# Interface edits in a nanobody designed against nucleotidyltransferase substrate binding protein like protein

The target was nucleotidyltransferase substrate binding protein like protein.

Target sequence: MRDGIDRLLDIQEAIKEIERYAVRGRDAFLQDELVQVWMVHHLRIIGEAAARLPPDLRSASPGVPWKQVIGLRNVLVHAYFRVDPEEVWAVVNRDIPALREEVAMLLSLLGGTDGAGQPTIPS

Starting nanobody, numbered sequentially: EVQLVESGGGLVQPGGSLTLSCAASGFTFSSYYMAWYRQAPGKKRELVAYIFPDGYTDYMKSVKGRFTISRDNAKNSVYLQMNSLRAEDTAVYYCAASSPYYGTTYWGQGTLVTVSS

Folding the sequences together gives this model.
Amino acid sequence: MRDGIDRLLDIQEAIKEIERYAVRGRDAFLQDELVQVWMVHHLRIIGEAAARLPPDLRSASPGVPWKQVIGLRNVLVHAYFRVDPEEVWAVVNRDIPALREEVAMLLSLLGGTDGAGQPTIPS
Amino acid sequence: EVQLVESGGGLVQPGGSLTLSCAASGFTFSSYYMAWYRQAPGKKRELVAYIFPDGYTDYMKSVKGRFTISRDNAKNSVYLQMNSLRAEDTAVYYCAASSPYYGTTYWGQGTLVTVSS
Repeated sequence: MRDGIDRLLDIQEAIKEIERYAVRGRDAFLQDELVQVWMVHHLRIIGEAAARLPPDLRSASPGVPWKQVIGLRNVLVHAYFRVDPEEVWAVVNRDIPALREEVAMLLSLLGGTDGAGQPTIPS
Repeated sequence: EVQLVESGGGLVQPGGSLTLSCAASGFTFSSYYMAWYRQAPGKKRELVAYIFPDGYTDYMKSVKGRFTISRDNAKNSVYLQMNSLRAEDTAVYYCAASSPYYGTTYWGQGTLVTVSS
């Protein structure tokens, strides 16, 4: 269970790094290639951490499109050195705040399962 | 004061190798995303490779397998090992760093690499 908490904390930290730049707005993001690479890097971190979540934790938030979140680890800069900036911005602006709320909820629920416990998933 | 100082450029024959270095000062190096850019005469500056503090790297297609970017956080330095050099690699190479806090990109002054028989 500690690995699941650690992966959720990794996702939360990567979201903070994305939101640090996101507050500067869409136009600032579209004009700065290094900011775009920064966002893609942290989106990749989110996808990798999500892929390592125990399936039971993913099931606890069925409203999160986990297949798509895990797919973020394949957001590739190197294939053409730039992803489509408009698609990156859409994820950052629309989907990342929703993921932040779900991750915060999961971390709160796991706070009641300290130590060697497993998450108790309501049926 | 932020400084990025490139070195290691020069004249080399096709198939040869060079190592570029970039010494950084005036900022917390271990928190910065570092990159190498190049600009050939009459062309736009293009991103060659980048490296994150956690060691993640990527490369433009034409240099992948020939170039290696690395960083030494203890020495505040980033490196570009260039192998199997070709005439099209001739350019001025620039070191760059992005500051997430200010949204500012710091640039070095560049080092010239010429690949010529």

All structures and outcomes were computed, and none was confirmed by experiment.

## 1. G103->K

G103, in the binder's CDR3, lay at the fringe of target Y21, R24 and D32. Once G103->K was introduced, the predicted interaction weakened, and the starting nanobody remained the working design. The mutant could not be placed reliably on the target. A long cation may have been unwelcome near target R24, or the loop may have needed glycine's flexibility.

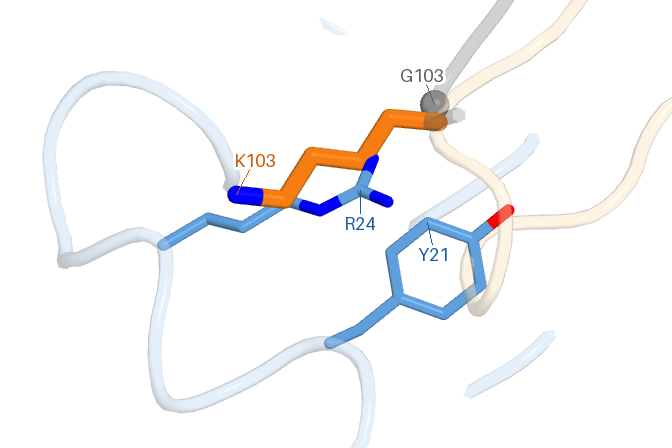
G103->K overlaid on the earlier pose near target Y21 and R24, with the old side chain gray, the new one orange and target residues blue. Only one of the repeated predictions is pictured each time, with dashes for its possible hydrogen bonds; only those that persist from model to model count as bonds in the text.

## 2. Y102->F

Binder Y102, also in CDR3, grazed target R24. Y102->F was flagged as probably looser in predicted binding than the working design and was dropped. No dependable binding geometry emerged, so the contacts could not explain the cost of removing the hydroxyl.

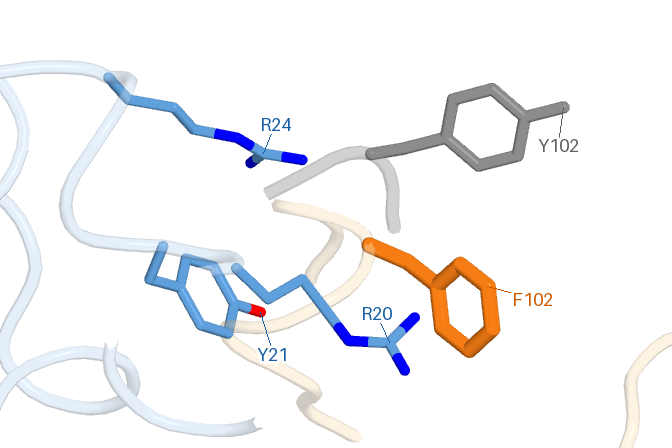
Y102->F superimposed on the earlier pose, with target R20, Y21 and R24.

## 3. F52->A + Y56->E + P100->Y

In CDR2, F52 rested against target V37, W38 and H41, and Y56 against target H41 and R44; in CDR3, P100 met target Y21 and W38. The binder bearing all three edits was predicted to underperform the working design. Its placement was uncertain. Removing two aromatic rings and a loop-stiffening proline plausibly disrupted packing, but no edit could be blamed individually.

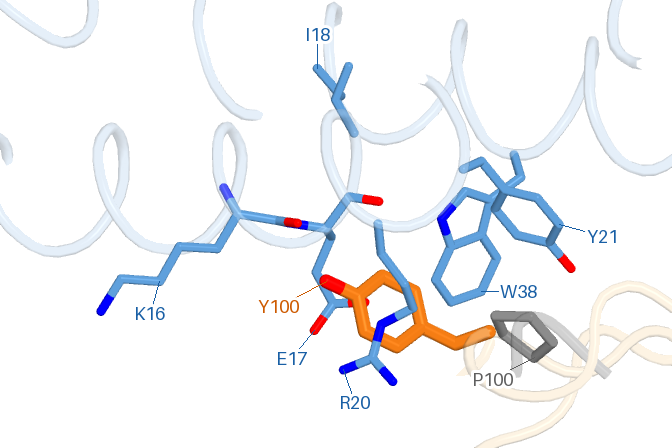
P100->Y laid onto the earlier pose, with target residues including R20, Y21 and W38.

## 4. T105->Y

T105 of CDR3 leaned on target L34. Predicted affinity for the T105->Y mutant went down, and the edit was discarded. The modelled complex was too uncertain to assign contacts, though tyrosine may have been too large for this site in the starting nanobody.

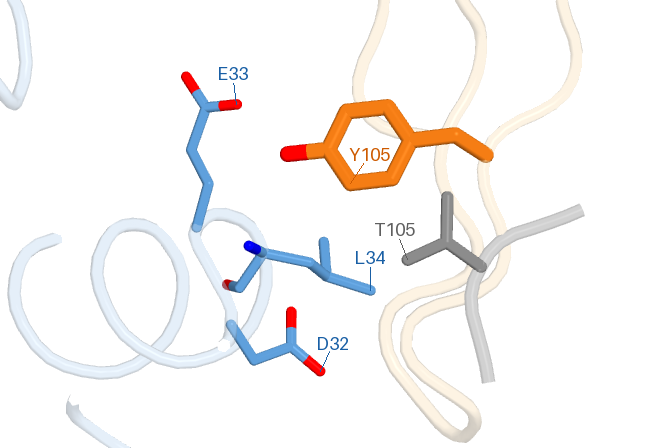
T105->Y beside target D32, E33 and L34.

## 5. Y33->L

Y33 of CDR1 covered a hydrophobic helical patch formed by target L34, V37 and W38. Once Y33->L was introduced, the predicted interaction strengthened greatly, and this mutant became the working design.

Leucine kept the same partners, but the surroundings changed. Binder A35 reached target L34, binder D54 hydrogen-bonded to target H41, and binder T105 exchanged its contact with target L34 for a hydrogen bond to target D32. The smaller nonpolar side chain probably preserved hydrophobic burial while letting neighboring loops settle closer.

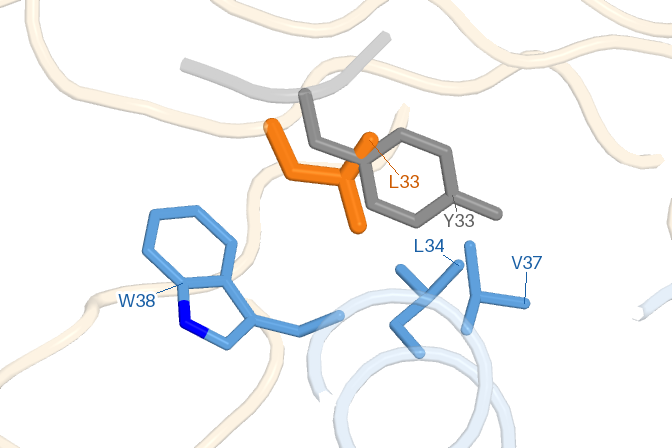
Y33->L with target L34, V37 and W38.

## 6. Y102->A

Binder Y102 still made only marginal contact with target R24. Y102->A was flagged as probably tighter in predicted binding than the working design and was carried forward. The alanine backbone formed a hydrogen bond to target R24. Since phenylalanine had fared poorly here, albeit before position 33 changed, removing the ring may have been what gave the arginine access to the main chain.

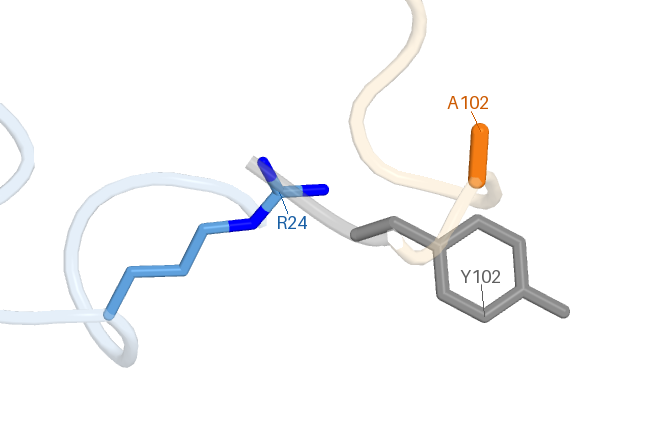
Y102->A next to target R24.

## 7. L33->P + Y50->A + F52->M

Binder L33 contacted target L34, V37 and W38. In CDR2, Y50 lay against target V37 and F81, and F52 against target V37, W38 and H41. The binder bearing L33->P + Y50->A + F52->M outperformed the working design in the prediction and replaced it.

The nanobody shifted, placing its P33 on target Y21, L34 and W38, its A50 on target V37, and its M52 on target W38 and H41. Binder P53 also reached target W38. In the framework, Y37 traded its earlier contacts with target E33 and L34 for a hydrogen bond to the latter's backbone, while binder L47 left target F81 and bonded through its main chain to target E33. Reduced bulk may have allowed a better fit against the helix, although the credit belonged to the set.

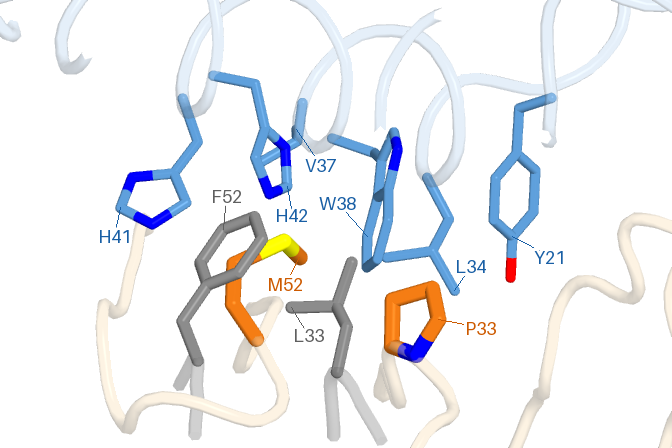
F52->M and L33->P among target Y21, L34, V37, W38 and H41.

## 8. S99->G

S99 of CDR3 lightly brushed target Y21 and R24. Predicted affinity for the S99->G mutant fell, so serine was retained. The glycine backbone bonded to target R24, and new contacts arose elsewhere, including one from binder S31 to target R20. However, binder P33 and P100 both lost target Y21, and P100 also lost target R20. A more flexible loop may have sacrificed proline packing that was worth more than the gains.

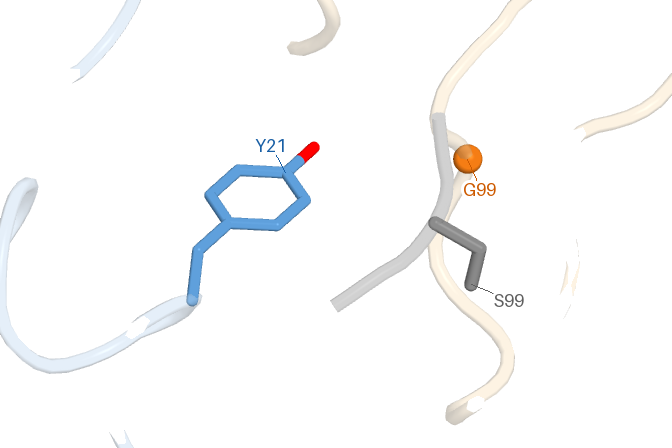
S99->G near target Y21.

## 9. P33->L + Y101->F + G103->S

Binder P33 sat against target Y21, L34 and W38, while CDR3 residues Y101 and G103 skimmed target R20 and R24, respectively. Once the three edits were introduced, the modelled interaction weakened sharply, and none was kept.

Binder L33 touched target V37 in place of Y21, binder F101 lay against target R20, and binder S103 found no stable partner. The nanobody moved, gaining framework packing on target L34 but losing the hydrogen bonds from its Y37 and L47 and the contact from its A50. Leucine had helped when it replaced tyrosine, so its value may have depended on its neighbors, or the CDR3 edits may have caused the decline.

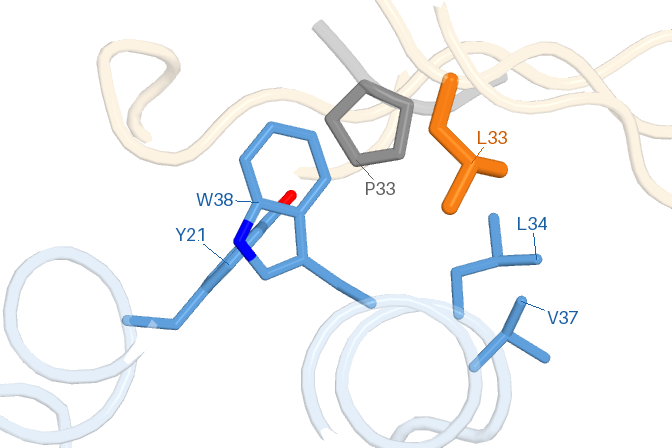
P33->L with target Y21, L34, V37 and W38.

## 10. T105->H

Binder T105 was hydrogen-bonded to D32 in a target loop. In predicted binding, T105->H was probably indistinguishable from the working design, which kept threonine. Histidine preserved the bond and added packing against target D32 and L34, while binder S98 gained a hydrogen bond to target R24. Either polar side chain apparently served the aspartate, and the extra contacts brought no evident benefit.

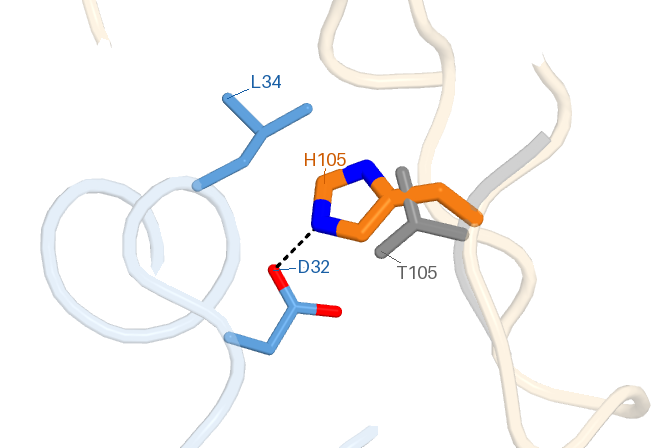
T105->H beside target D32 and L34.

## 11. A50->Y + S99->M + G103->A

Binder A50 contacted target V37; in CDR3, S99 bordered target Y21 and R24, and G103 bordered the same arginine. The binder bearing these edits was computed to underperform the working design and was set aside. The larger side chains found no new partners. Meanwhile, binder P33 lost target Y21, binder L47 lost its bond to target E33, and binder D54 no longer packed against target H41. The combined bulk may have eased the surfaces apart.

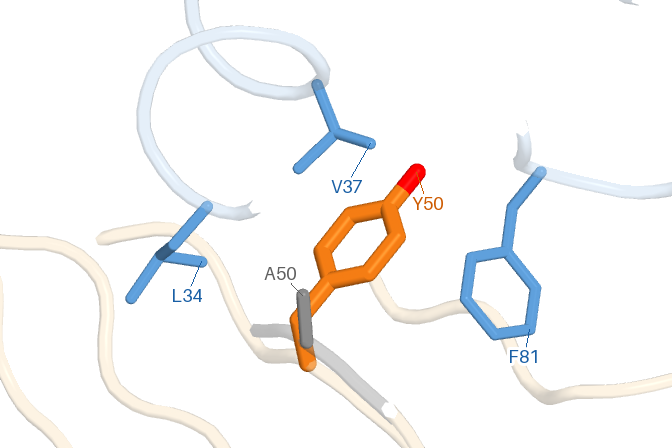
A50->Y with target L34, V37 and F81.

## 12. S98->W + P100->I + T104->Y

In CDR3, S98 hydrogen-bonded to target D32 and, through its backbone, to target Y21, while also touching target L34. Binder P100 rested on target R20 and Y21, and binder T104 just reached target R24. Predicted affinity for the triple mutant dropped steeply, leaving the working design unchanged. No credible pose was obtained. Tryptophan in a small polar site was a plausible cause, but so was the loss of proline.

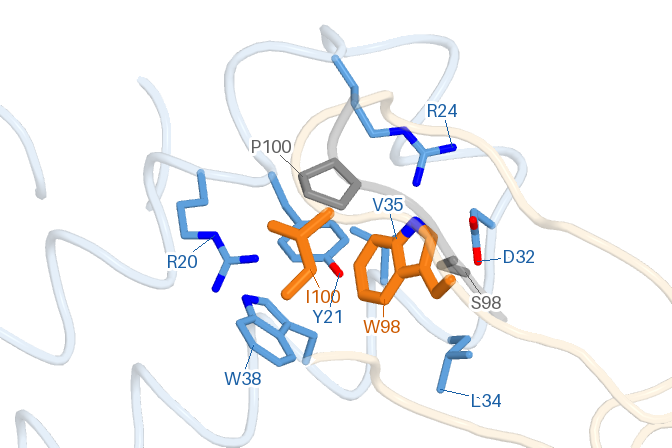
S98->W and P100->I overlaid on the earlier pose, with target residues including R20, Y21, D32 and L34.

## 13. A96->S

A96, at the base of CDR3, had only glancing contact with target L34. Once A96->S was introduced, the predicted interaction persisted essentially unaltered, and the edit was not adopted. Serine stayed equally peripheral, although binder T105 gained a hydrogen bond to target R24. The added hydroxyl probably lay too far from the target to matter.

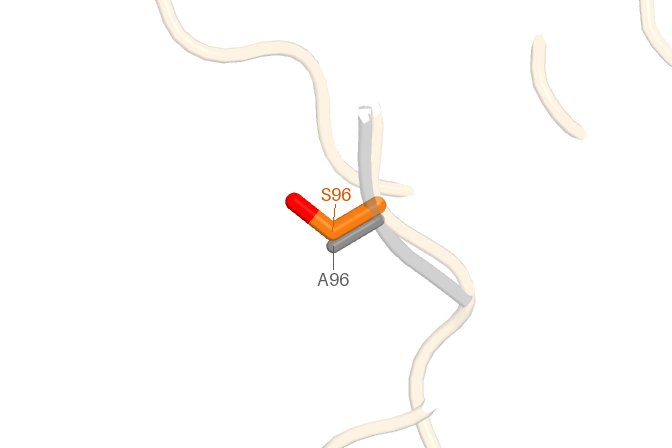
A96->S, with no target residue near enough to be drawn.

## 14. A50->H + S98->V + T104->Y

Binder A50 met target V37, binder S98 engaged target Y21, D32 and L34, and binder T104 grazed target R24. The combination was flagged as probably much looser in predicted binding than the working design and was rejected.

Binder H50 kept target V37 and added packing and hydrogen bonds with target Y80. Binder V98 retained the backbone bond and touched target Y21, L34 and V35, but had no hydroxyl for target D32. Binder L47 lost its bond to target E33, and binder D54 its packing against target H41, as in mutant 11, which also enlarged position 50. The new contacts apparently could not offset these losses, though no edit was isolated.

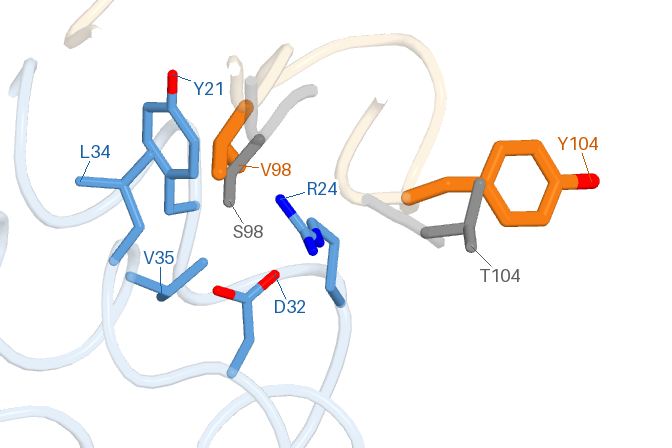
S98->V and T104->Y among target Y21, R24, D32, L34 and V35.

## 15. S31->H

S31 of CDR1 lay just within reach of target R20 and W38. The binder bearing S31->H was predicted to perform like the working design, which was kept. Histidine made only faint contact with target W38, suggesting a rim position that had room for a ring but gained little from it.

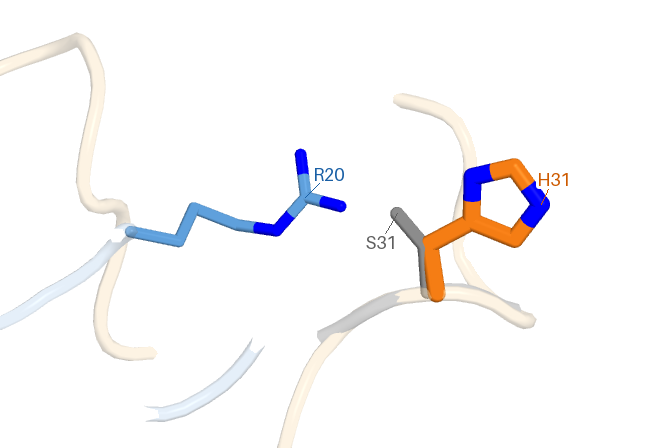
S31->H near target R20.

## 16. D54->T

D54 of CDR2 both hydrogen-bonded to target H41 and lay against it. Predicted affinity for the D54->T mutant went down, and aspartate stayed. Threonine maintained a hydrogen bond but lost the packing. The flat, charged carboxylate probably complemented the imidazole ring better than a branched, neutral side chain did.

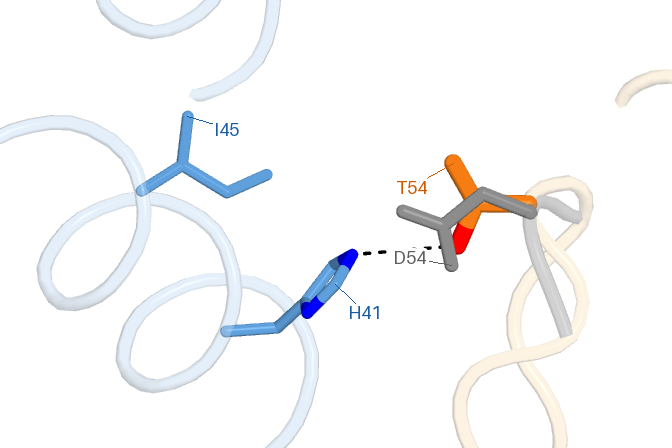
D54->T with target H41 and I45.

## 17. A50->Y + M52->Y + P100->F

Binder A50 touched target V37, binder M52 lay along target W38 and H41, and binder P100 met target R20 and Y21. Once all three were made aromatic, the predicted interaction weakened markedly, and the mutant was discarded. Its orientation on the target was unresolved. Crowding was a reasonable inference, consistent with the earlier gain when rings were removed from binder positions 50 and 52 as part of a set.

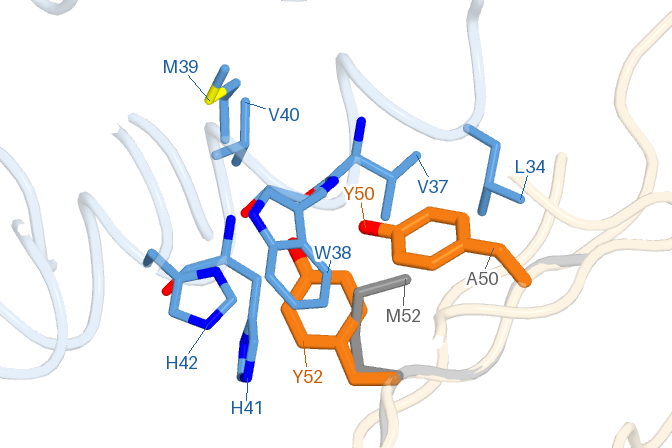
M52->Y and A50->Y superimposed on the earlier pose, with target residues including L34, V37, W38 and H41.

## Final design and target preferences

Mutant 7 was the best design overall, with far better predicted binding than the starting nanobody. It carried Y33->P + Y50->A + F52->M + Y102->A, and its interface was modelled with confidence.

Final sequence: EVQLVESGGGLVQPGGSLTLSCAASGFTFSSYPMAWYRQAPGKKRELVAAIMPDGYTDYMKSVKGRFTISRDNAKNSVYLQMNSLRAEDTAVYYCAASSPYAGTTYWGQGTLVTVSS

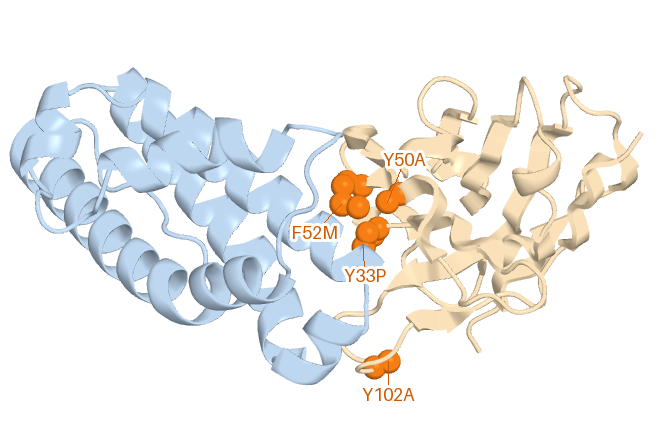
The whole final complex, with the target pale blue, the binder pale orange and side chains that differ from the start as orange spheres.

The predictions favored compact or flexible nonpolar side chains against the target helix bearing L34, V37, W38 and H41. Binder P33, A35, A50, M52 and P53 supplied these, with binder Y56 flanking target H41 and binder P100 covering target R20 and Y21. Replacing tyrosine with a smaller residue helped in single edits at binder positions 33 and 102, whereas P33, A50 and M52 were supported only as a group.

Around this core, the predictions favored short polar side chains: aspartate at binder position 54 for target H41, and hydrogen-bond donors at binder positions 98 and 105 for target D32. Framework Y37 and L47 added main-chain-mediated bonds to target L34 and E33, and framework K61 rested on target Y80. Binder positions 31, 96 and 105 each tolerated an edit without gain.

The predictions disfavored glycine at binder position 99, lysine at 103, threonine at 54, and combinations that enlarged positions 50 or 98 or replaced P100. Added contacts alone were a poor guide, since mutants that gained them while losing proline packing or framework hydrogen bonds were predicted to bind more weakly.